A nanobody against a DUF5666 domain-containing protein

The target is a DUF5666 domain-containing protein from Verrucomicrobiae.

Target sequence: MKKLIALAAALMVANASYAGCGLKVPVSGEVKAYSAEKKELTVGTTAVTLAATVKITDAQGKEVKAADLVGKKVTVSTDKHNKKGESVAIQK

Starting nanobody, numbered sequentially along the chain: QVQLQESGGGLVQAGGSLRLSCAASGTISSIEYMGWYRQAPGKEREFVATITRDGVALYADSVKGRFTISRDNAKNTVYLQMNSLKPEDTAVYYCAVALDYDSDEDYWGQGTQVTVSS

Here is the predicted structure of the unmutated complex.
């Protein structure tokens, strides 16, 4: 028996809830560090794990690498439900 | 322990403006994030805008340049100024708040209807 609660319906609810109920929040500040091993960006005092599909851009919208962010001021758009950064933009 | 009350919805012609308000009350500490989400009939709820206690805002691409989020921290109230309204902005608008980045609980209002006629 597998179902578990997850009887299909529960899984669907979790997926729908994840897609429809996560708050999107900005985390802004200077990047103090980046750990490639943890995929973790330290913005000010906040540690943000980057999603595998994260989009990282400079102030002109050009794609850059996470390692290039250290020392820059950024805004990270995060999904508060899973605590992952979905995009990072260097501030102008 | 946080109650949210939205107001300001209504019927408006395309090109018009509305201002939504959402007041938070209850036994609460500071609220870090306040925001707006909307759900049109038959669609999933979608993000509209959010603002931090320090005034840093994010907007959905579909509303940038037309909507402005703001907040009054002394009143624990968030506002959404909606200009240049289009029929596709028709939806129930929900206020949502979170106390901080790490909190597990988010609080949601009951929603206010916005209808934009062509």
């Amino acid at each position: 028996m597998k179902k578990l609660i997850a009887l299909a319906a529960a899984l669907m609810v979790a997926n729908a809830s994840y897609a429809g109920c996560g708050l999107k929040v900005p985390v802004s500040g200077e990047v103090k560090a980046y750990s490639a091993e943890k995929k973790e960006l330290t913005v000010g005092t906040t540690a943000v794990t980057l999603a595998a599909t994260v989009k990282i851009t400079d102030a002109q919208g050009k794609e850059v690498k996470a390692a290039d962010l250290v020392g820059k001021k950024v805004t990270v758009s995060t999904d508060k439900h899973n605590k992952k950064g979905e995009s990072v933009a260097i501030q102008k | 322990q946080v109650q949210l009350q939205e107001s300001g919805g209504g019927l408006v012609q395309a090109g018009g403006s509305l201002r939504l308000s959402c007041a938070a009350s209850g036994t609460i500490s500071s609220i870090e994030y306040m925001g707006w989400y909307r759900q049109a009939p038959g669609k999933e709820r979608e993000f509209v805008a959010t603002i931090t206690r320090d005034g840093v805002a994010l907007y959905a691409d579909s509303v940038k340049g037309r909507f402005t989020i703001s907040r009054d921290n002394a009143k624990n109230t968030v506002y959404l100024q909606m200009n240049s309204l289009k029929p596709e902005d028709t939806a129930v608008y929900y206020c949502a708040v979170a106390l901080d980045y790490d909190s597990d609980e988010d609080y949601w209002g009951q929603g206010t209807q916005v209808t934009v006629s062509s």

All structures and effects on binding here are computed predictions, with nothing measured.

The first candidate carries T50W in CDR2, where the binder's threonine only grazes target Lys24, Val25 and Pro26. The change is predicted to leave the nanobody binding far less tightly. No reliable pose emerges; the indole may be too large for the space.

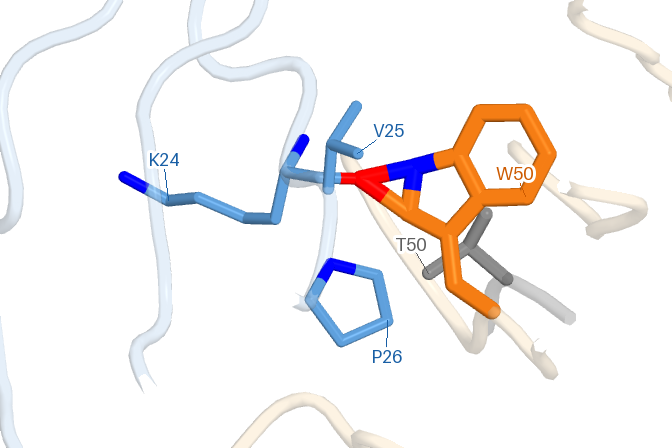
T50W is shown with the old side chain in gray, the new one in orange and target Lys24, Val25 and Pro26 in blue. Only one of the repeated predictions is pictured each time, with dashes for its possible hydrogen bonds; the description keeps to bonds found in a majority of the models.

A96K replaces a CDR3 alanine that lightly brushes target Leu23. Relative to the starting design, it makes a poorer predicted binder. The complex cannot be placed with confidence, but a long, charged side chain plausibly fits badly beside a leucine.

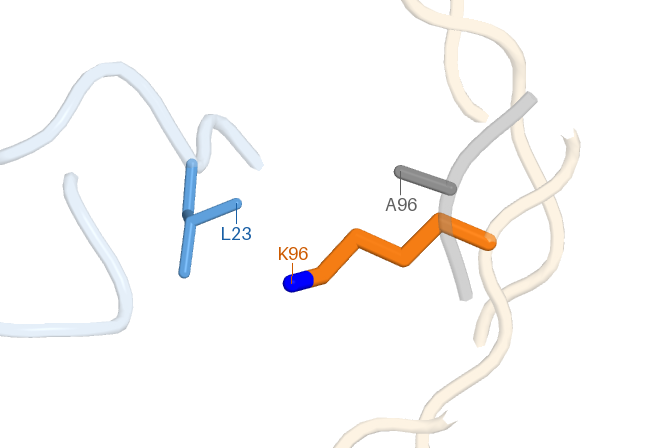
A96K is shown beside target Leu23.

L58G removes a CDR2 side chain that rests against target Pro26 and Ser77. For this variant, the modelled interface binds worse. Its geometry is uncertain, though the loss of nonpolar surface is a likely cause.

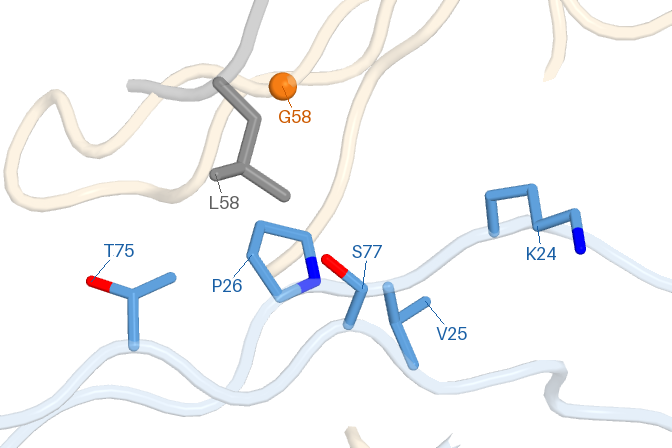
L58G is shown with target Lys24, Val25, Pro26, Thr75 and Ser77.

T52F+Y101Q alters a CDR2 threonine lying on target Pro26 and a CDR3 tyrosine touching target Val25, Val27, Thr46, Thr78 and Lys83. The pair is expected to weaken binding greatly. There is no dependable pose, and the loss cannot be assigned to either change alone.

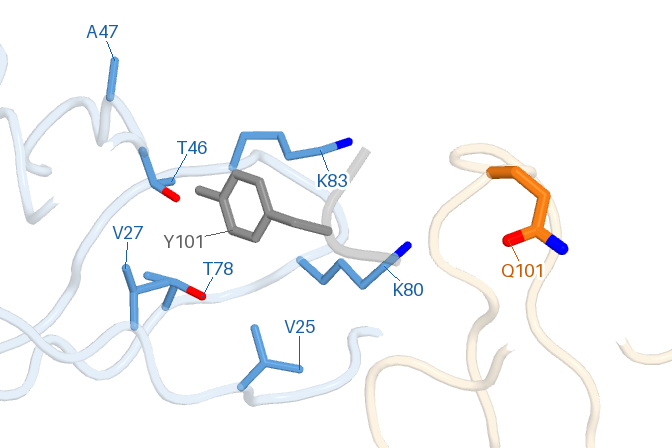
Y101Q is laid onto the earlier design's pose, near target Val25, Val27, Thr46, Thr78 and Lys83.

Y101W exchanges the same tyrosine, with those same neighbours, for tryptophan. Predicted recognition of the target is better, and this becomes the working design. Binder Trp101 keeps the tyrosine's contacts, reaches target Val48 and makes backbone hydrogen bonds to target Lys80 and Lys83. The larger ring probably covers this partly nonpolar patch more fully, outweighing a lost salt bridge between binder Asp106 and target Lys80.

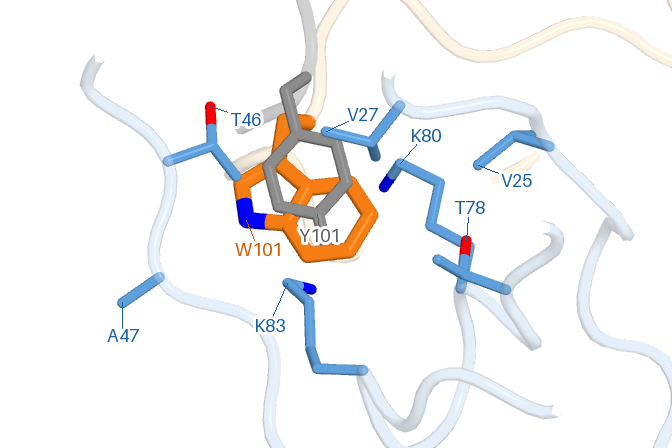
Y101W is shown among target Val25, Val27, Thr46, Thr78, Lys80 and Lys83.

T50D replaces a threonine that now hydrogen-bonds to the backbone of target Lys24 and touches Val25 and Pro26. Its computed effect on binding is about neutral, and it is not kept. The aspartate loses the hydrogen bond but retains the packing, suggesting that the bond matters little.

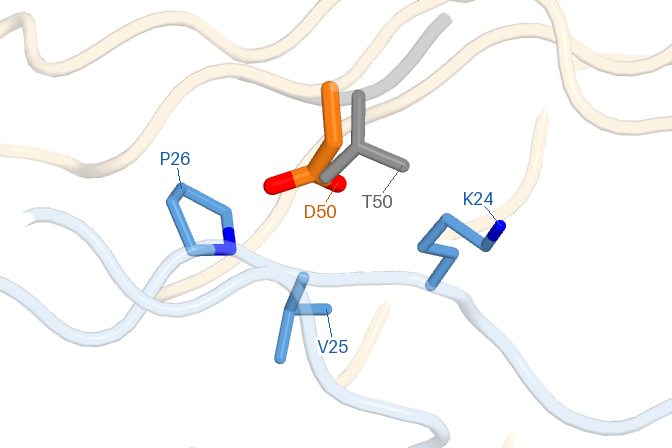
T50D is shown with target Lys24, Val25 and Pro26.

L58D puts a carboxylate where leucine covers target Lys24, Pro26 and Ser77. The nanobody is predicted to bind much less tightly. Binder Asp58 hydrogen-bonds to target Ser77 but gives up the leucine's packing. Taken with the glycine result, this points to a need for nonpolar bulk.

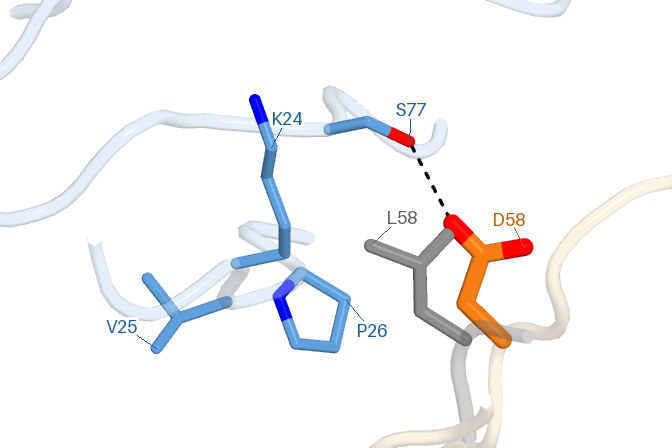
L58D is shown with target Lys24, Val25, Pro26 and Ser77.

Y33G removes a CDR1 ring that lies against target Val25 and Lys80. Relative to the working design, the result is a far poorer predicted binder. No trustworthy pose is found. Glycine offers no substitute for the ring and may also loosen the loop.

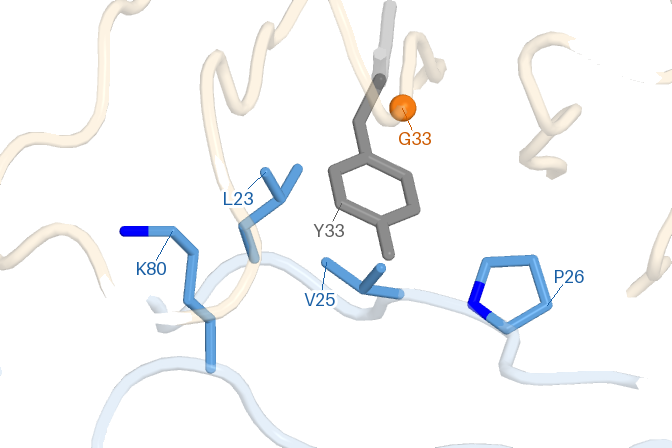
Y33G is shown with target Leu23, Val25, Pro26 and Lys80.

T52E places a longer, acidic side chain where threonine meets target Pro26. For this variant, the interface is computed to bind worse. The glutamate keeps that contact and hydrogen-bonds to target Ser28, but binder Thr50 leaves target Val25 and binder Trp101 loses its backbone bond to target Lys80. These losses, or the cost of partly burying a charge, may outweigh the new bond.

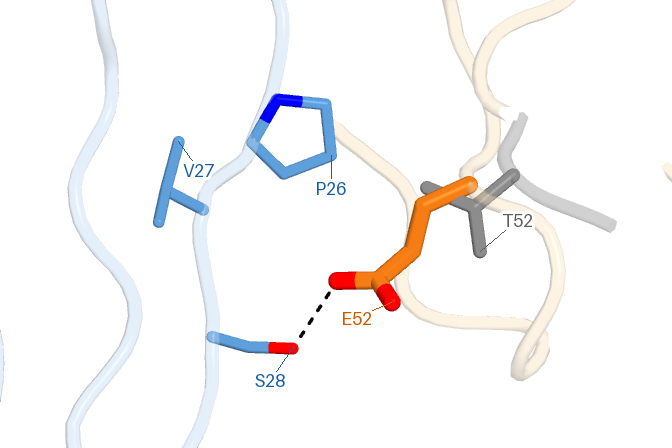
T52E is shown with target Pro26, Val27 and Ser28.

A98Y enlarges a CDR3 alanine that touches target Lys80. It is expected to weaken binding sharply. The tyrosine adds a contact with target Leu23, while binder Tyr33 trades target Lys80 for Pro26 and binder Thr50 loses its hold on target Lys24 and Val25. The ring seems to make room at its neighbours' expense.

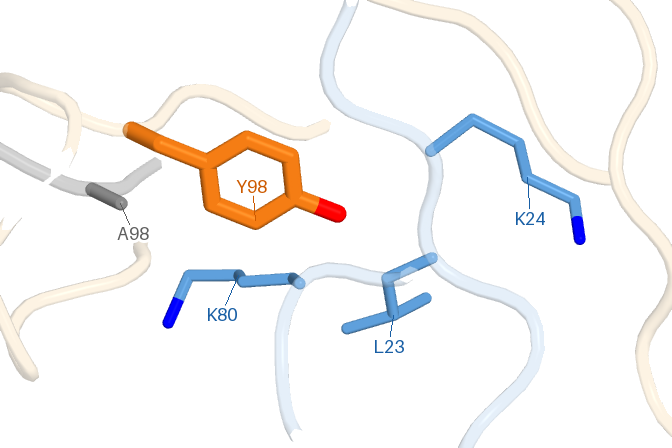
A98Y is shown with target Leu23, Lys24 and Lys80.

T50M substitutes methionine for the threonine that bonds to the target's Lys24 backbone and touches Val25 and Pro26. Modelled recognition is better, and the change joins Y101W in the working design. Binder Met50 gives up the hydrogen bond and extends its packing to target Leu23. Binder Tyr33 also gains target Pro26, and binder Arg45 engages target Tyr18. A flexible nonpolar chain can probably fill a space that rigid tryptophan cannot.

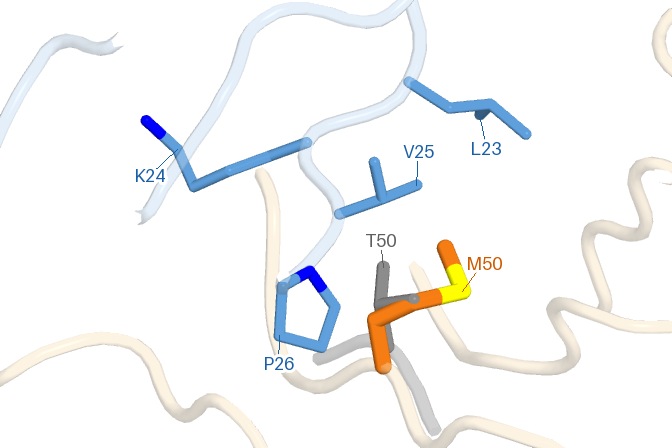
T50M is shown with target Leu23, Lys24, Val25 and Pro26.

D106Y replaces a CDR3 aspartate resting on target Leu23. The predicted effect on binding is strongly detrimental. The tyrosine touches target Gly20, Leu23 and Lys80, but hydrogen bonds from binder Arg45 to target Tyr18 and from binder Trp101 to target Lys83 disappear. Its bulk may disturb how the loop sits.

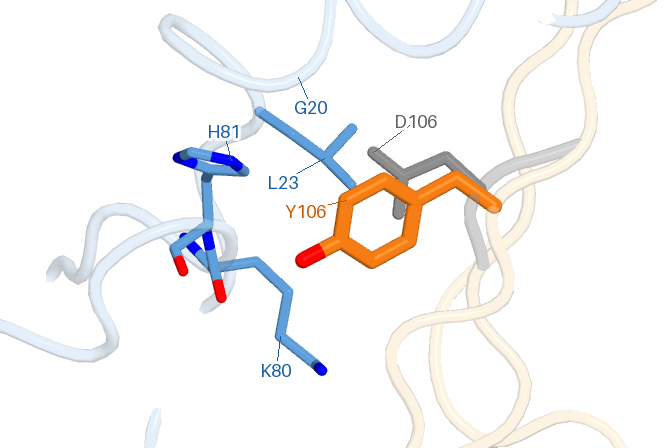
D106Y is shown with the old binder laid onto the new pose, near target Gly20, Leu23, Lys80 and His81.

Y33L puts leucine in place of the ring now spanning target Val25, Pro26 and Lys80. This leaves predicted binding far weaker. The leucine misses target Pro26, binder Met50 loses target Val25, and binder Arg45 loses target Tyr18. New salt bridges to target Lys80 and Lys83 do not compensate, suggesting that the broad aromatic side chain matters.

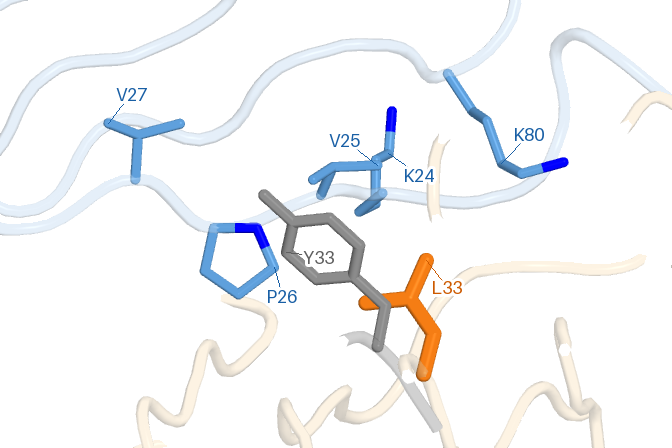
Y33L is shown with target Lys24, Val25, Pro26, Val27 and Lys80.

V56H+D100W changes a CDR2 valine on target Pro26 and Ser28, and a CDR3 aspartate whose backbone bonds to target Lys80. Against the working design, the pair makes a much poorer modelled binder. The histidine retains only target Ser28, and the tryptophan scarcely reaches target Lys80, which binder Tyr33 also loses. Polar contacts form elsewhere, and either change could be responsible for the decline.

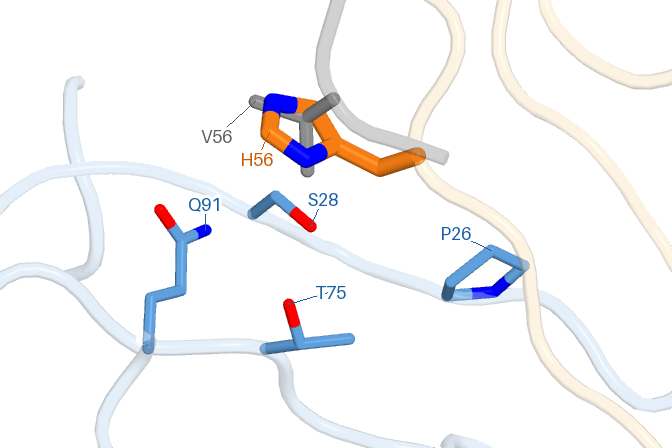
V56H is shown with target Pro26, Ser28, Thr75 and Gln91.

T52N+S103T changes the threonine on target Pro26 and a CDR3 serine that bonds to target Lys80 through both backbone and side chain. For this variant, the interface is predicted to bind far better, and both changes enter the working design. Binder Asn52 stays against target Pro26 and hydrogen-bonds to its backbone and to target Ser28. Binder Thr103 keeps only the backbone bond, while binder Asp104 gains a salt bridge to target Lys83. A short, neutral amide may suit this strand better than glutamate does, but neither change is tested alone, so the credit belongs to the pair.

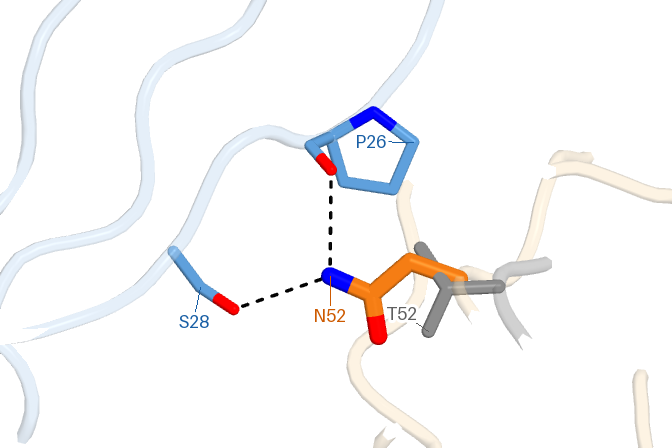
T52N is shown with target Pro26 and Ser28.

D106N removes the charge from an aspartate that now touches and hydrogen-bonds to target His81. Predicted recognition is essentially unchanged, and the working design keeps aspartate. The asparagine instead bonds to the backbone of target Cys21 and touches Leu23, while binder Tyr37 loses its bond to target Gly22. Given the tyrosine result, size seems to matter more here than charge.

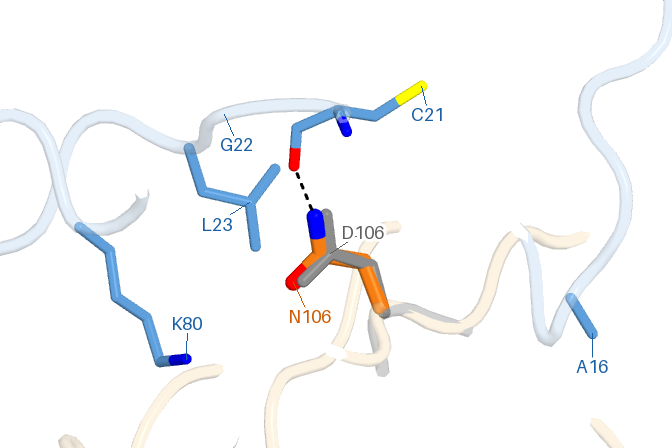
D106N is shown with the old binder laid onto the new pose, near target Ala16, Cys21, Gly22, Leu23 and Lys80.

A57T alters a CDR2 alanine with no lasting target contact. Its computed effect on binding is unfavorable. The threonine makes no lasting contact either, yet binder Tyr37 loses its bond to target Gly22, binder Trp101 its packing against target Lys80, and binder Asp104 its salt bridge. The local contacts do not explain these distant losses.

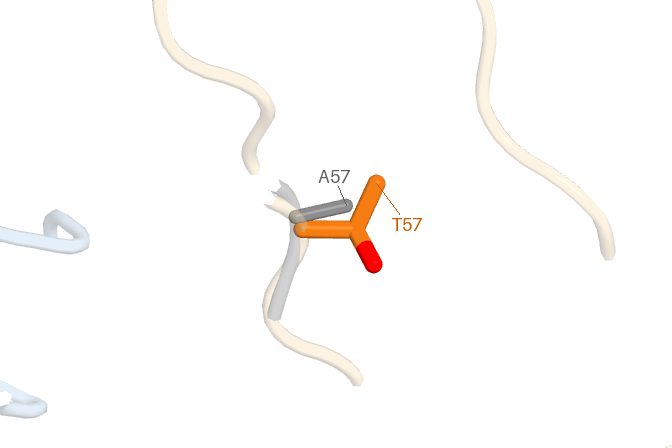
A57T is shown with no target residue close enough to be drawn.

N52Y replaces the asparagine bonded to target Ser28 and the Pro26 backbone. The change is predicted to leave the nanobody binding far less tightly. No reliable pose results. A ring probably crowds the strand and cannot reproduce the amide's bonds, which is consistent with the earlier pair containing T52F.

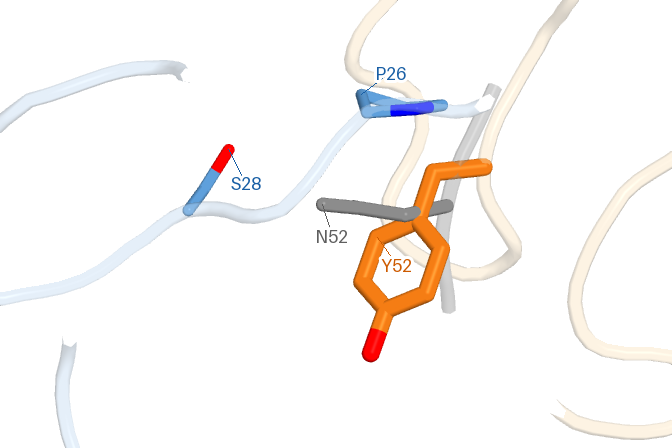
N52Y is shown with target Pro26 and Ser28.

The best design overall carries T50M+T52N+Y101W+S103T. It is predicted to bind far better than the start, with a confidently modelled interface.

Final sequence: QVQLQESGGGLVQAGGSLRLSCAASGTISSIEYMGWYRQAPGKEREFVAMINRDGVALYADSVKGRFTISRDNAKNTVYLQMNSLKPEDTAVYYCAVALDWDTDEDYWGQGTQVTVSS

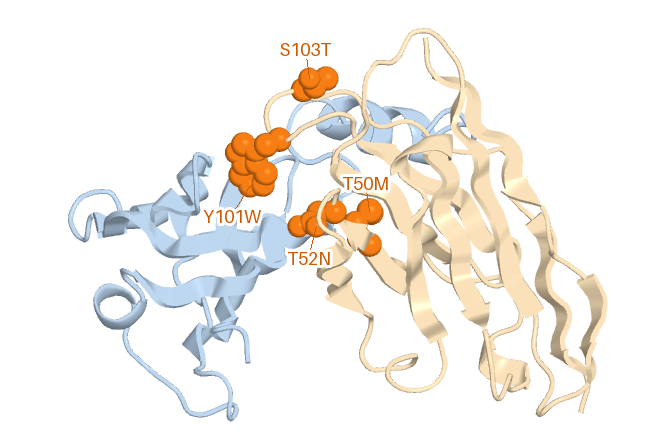
The final complex is shown with the target in pale blue, the binder in pale orange and the side chains that differ from the start as orange spheres.

The predictions favor a binder that covers the target from Leu23 to Val27 with well-fitted nonpolar and aromatic side chains. On the binder, that means tyrosine at 33, flexible methionine at 50, leucine at 58 and tryptophan at 101, supported by framework Tyr37, Phe47 and Trp108, which are not varied. They also favor binder Asn52 and Thr103 as a pair, the amide bonding to target Pro26 and Ser28 while the CDR3 backbone engages target Lys80 and Lys83.

The predictions disfavor large rings at binder positions 50, 52, 98 and 106, the charged replacements tried at 52, 58 and 96, and smaller side chains at 33 and 58. Alanine is preferred to the alternatives tried at 57, 96 and 98, and 106 accepts either aspartate or asparagine. An added hydrogen bond or salt bridge is not expected to make up for lost packing along the target's strand.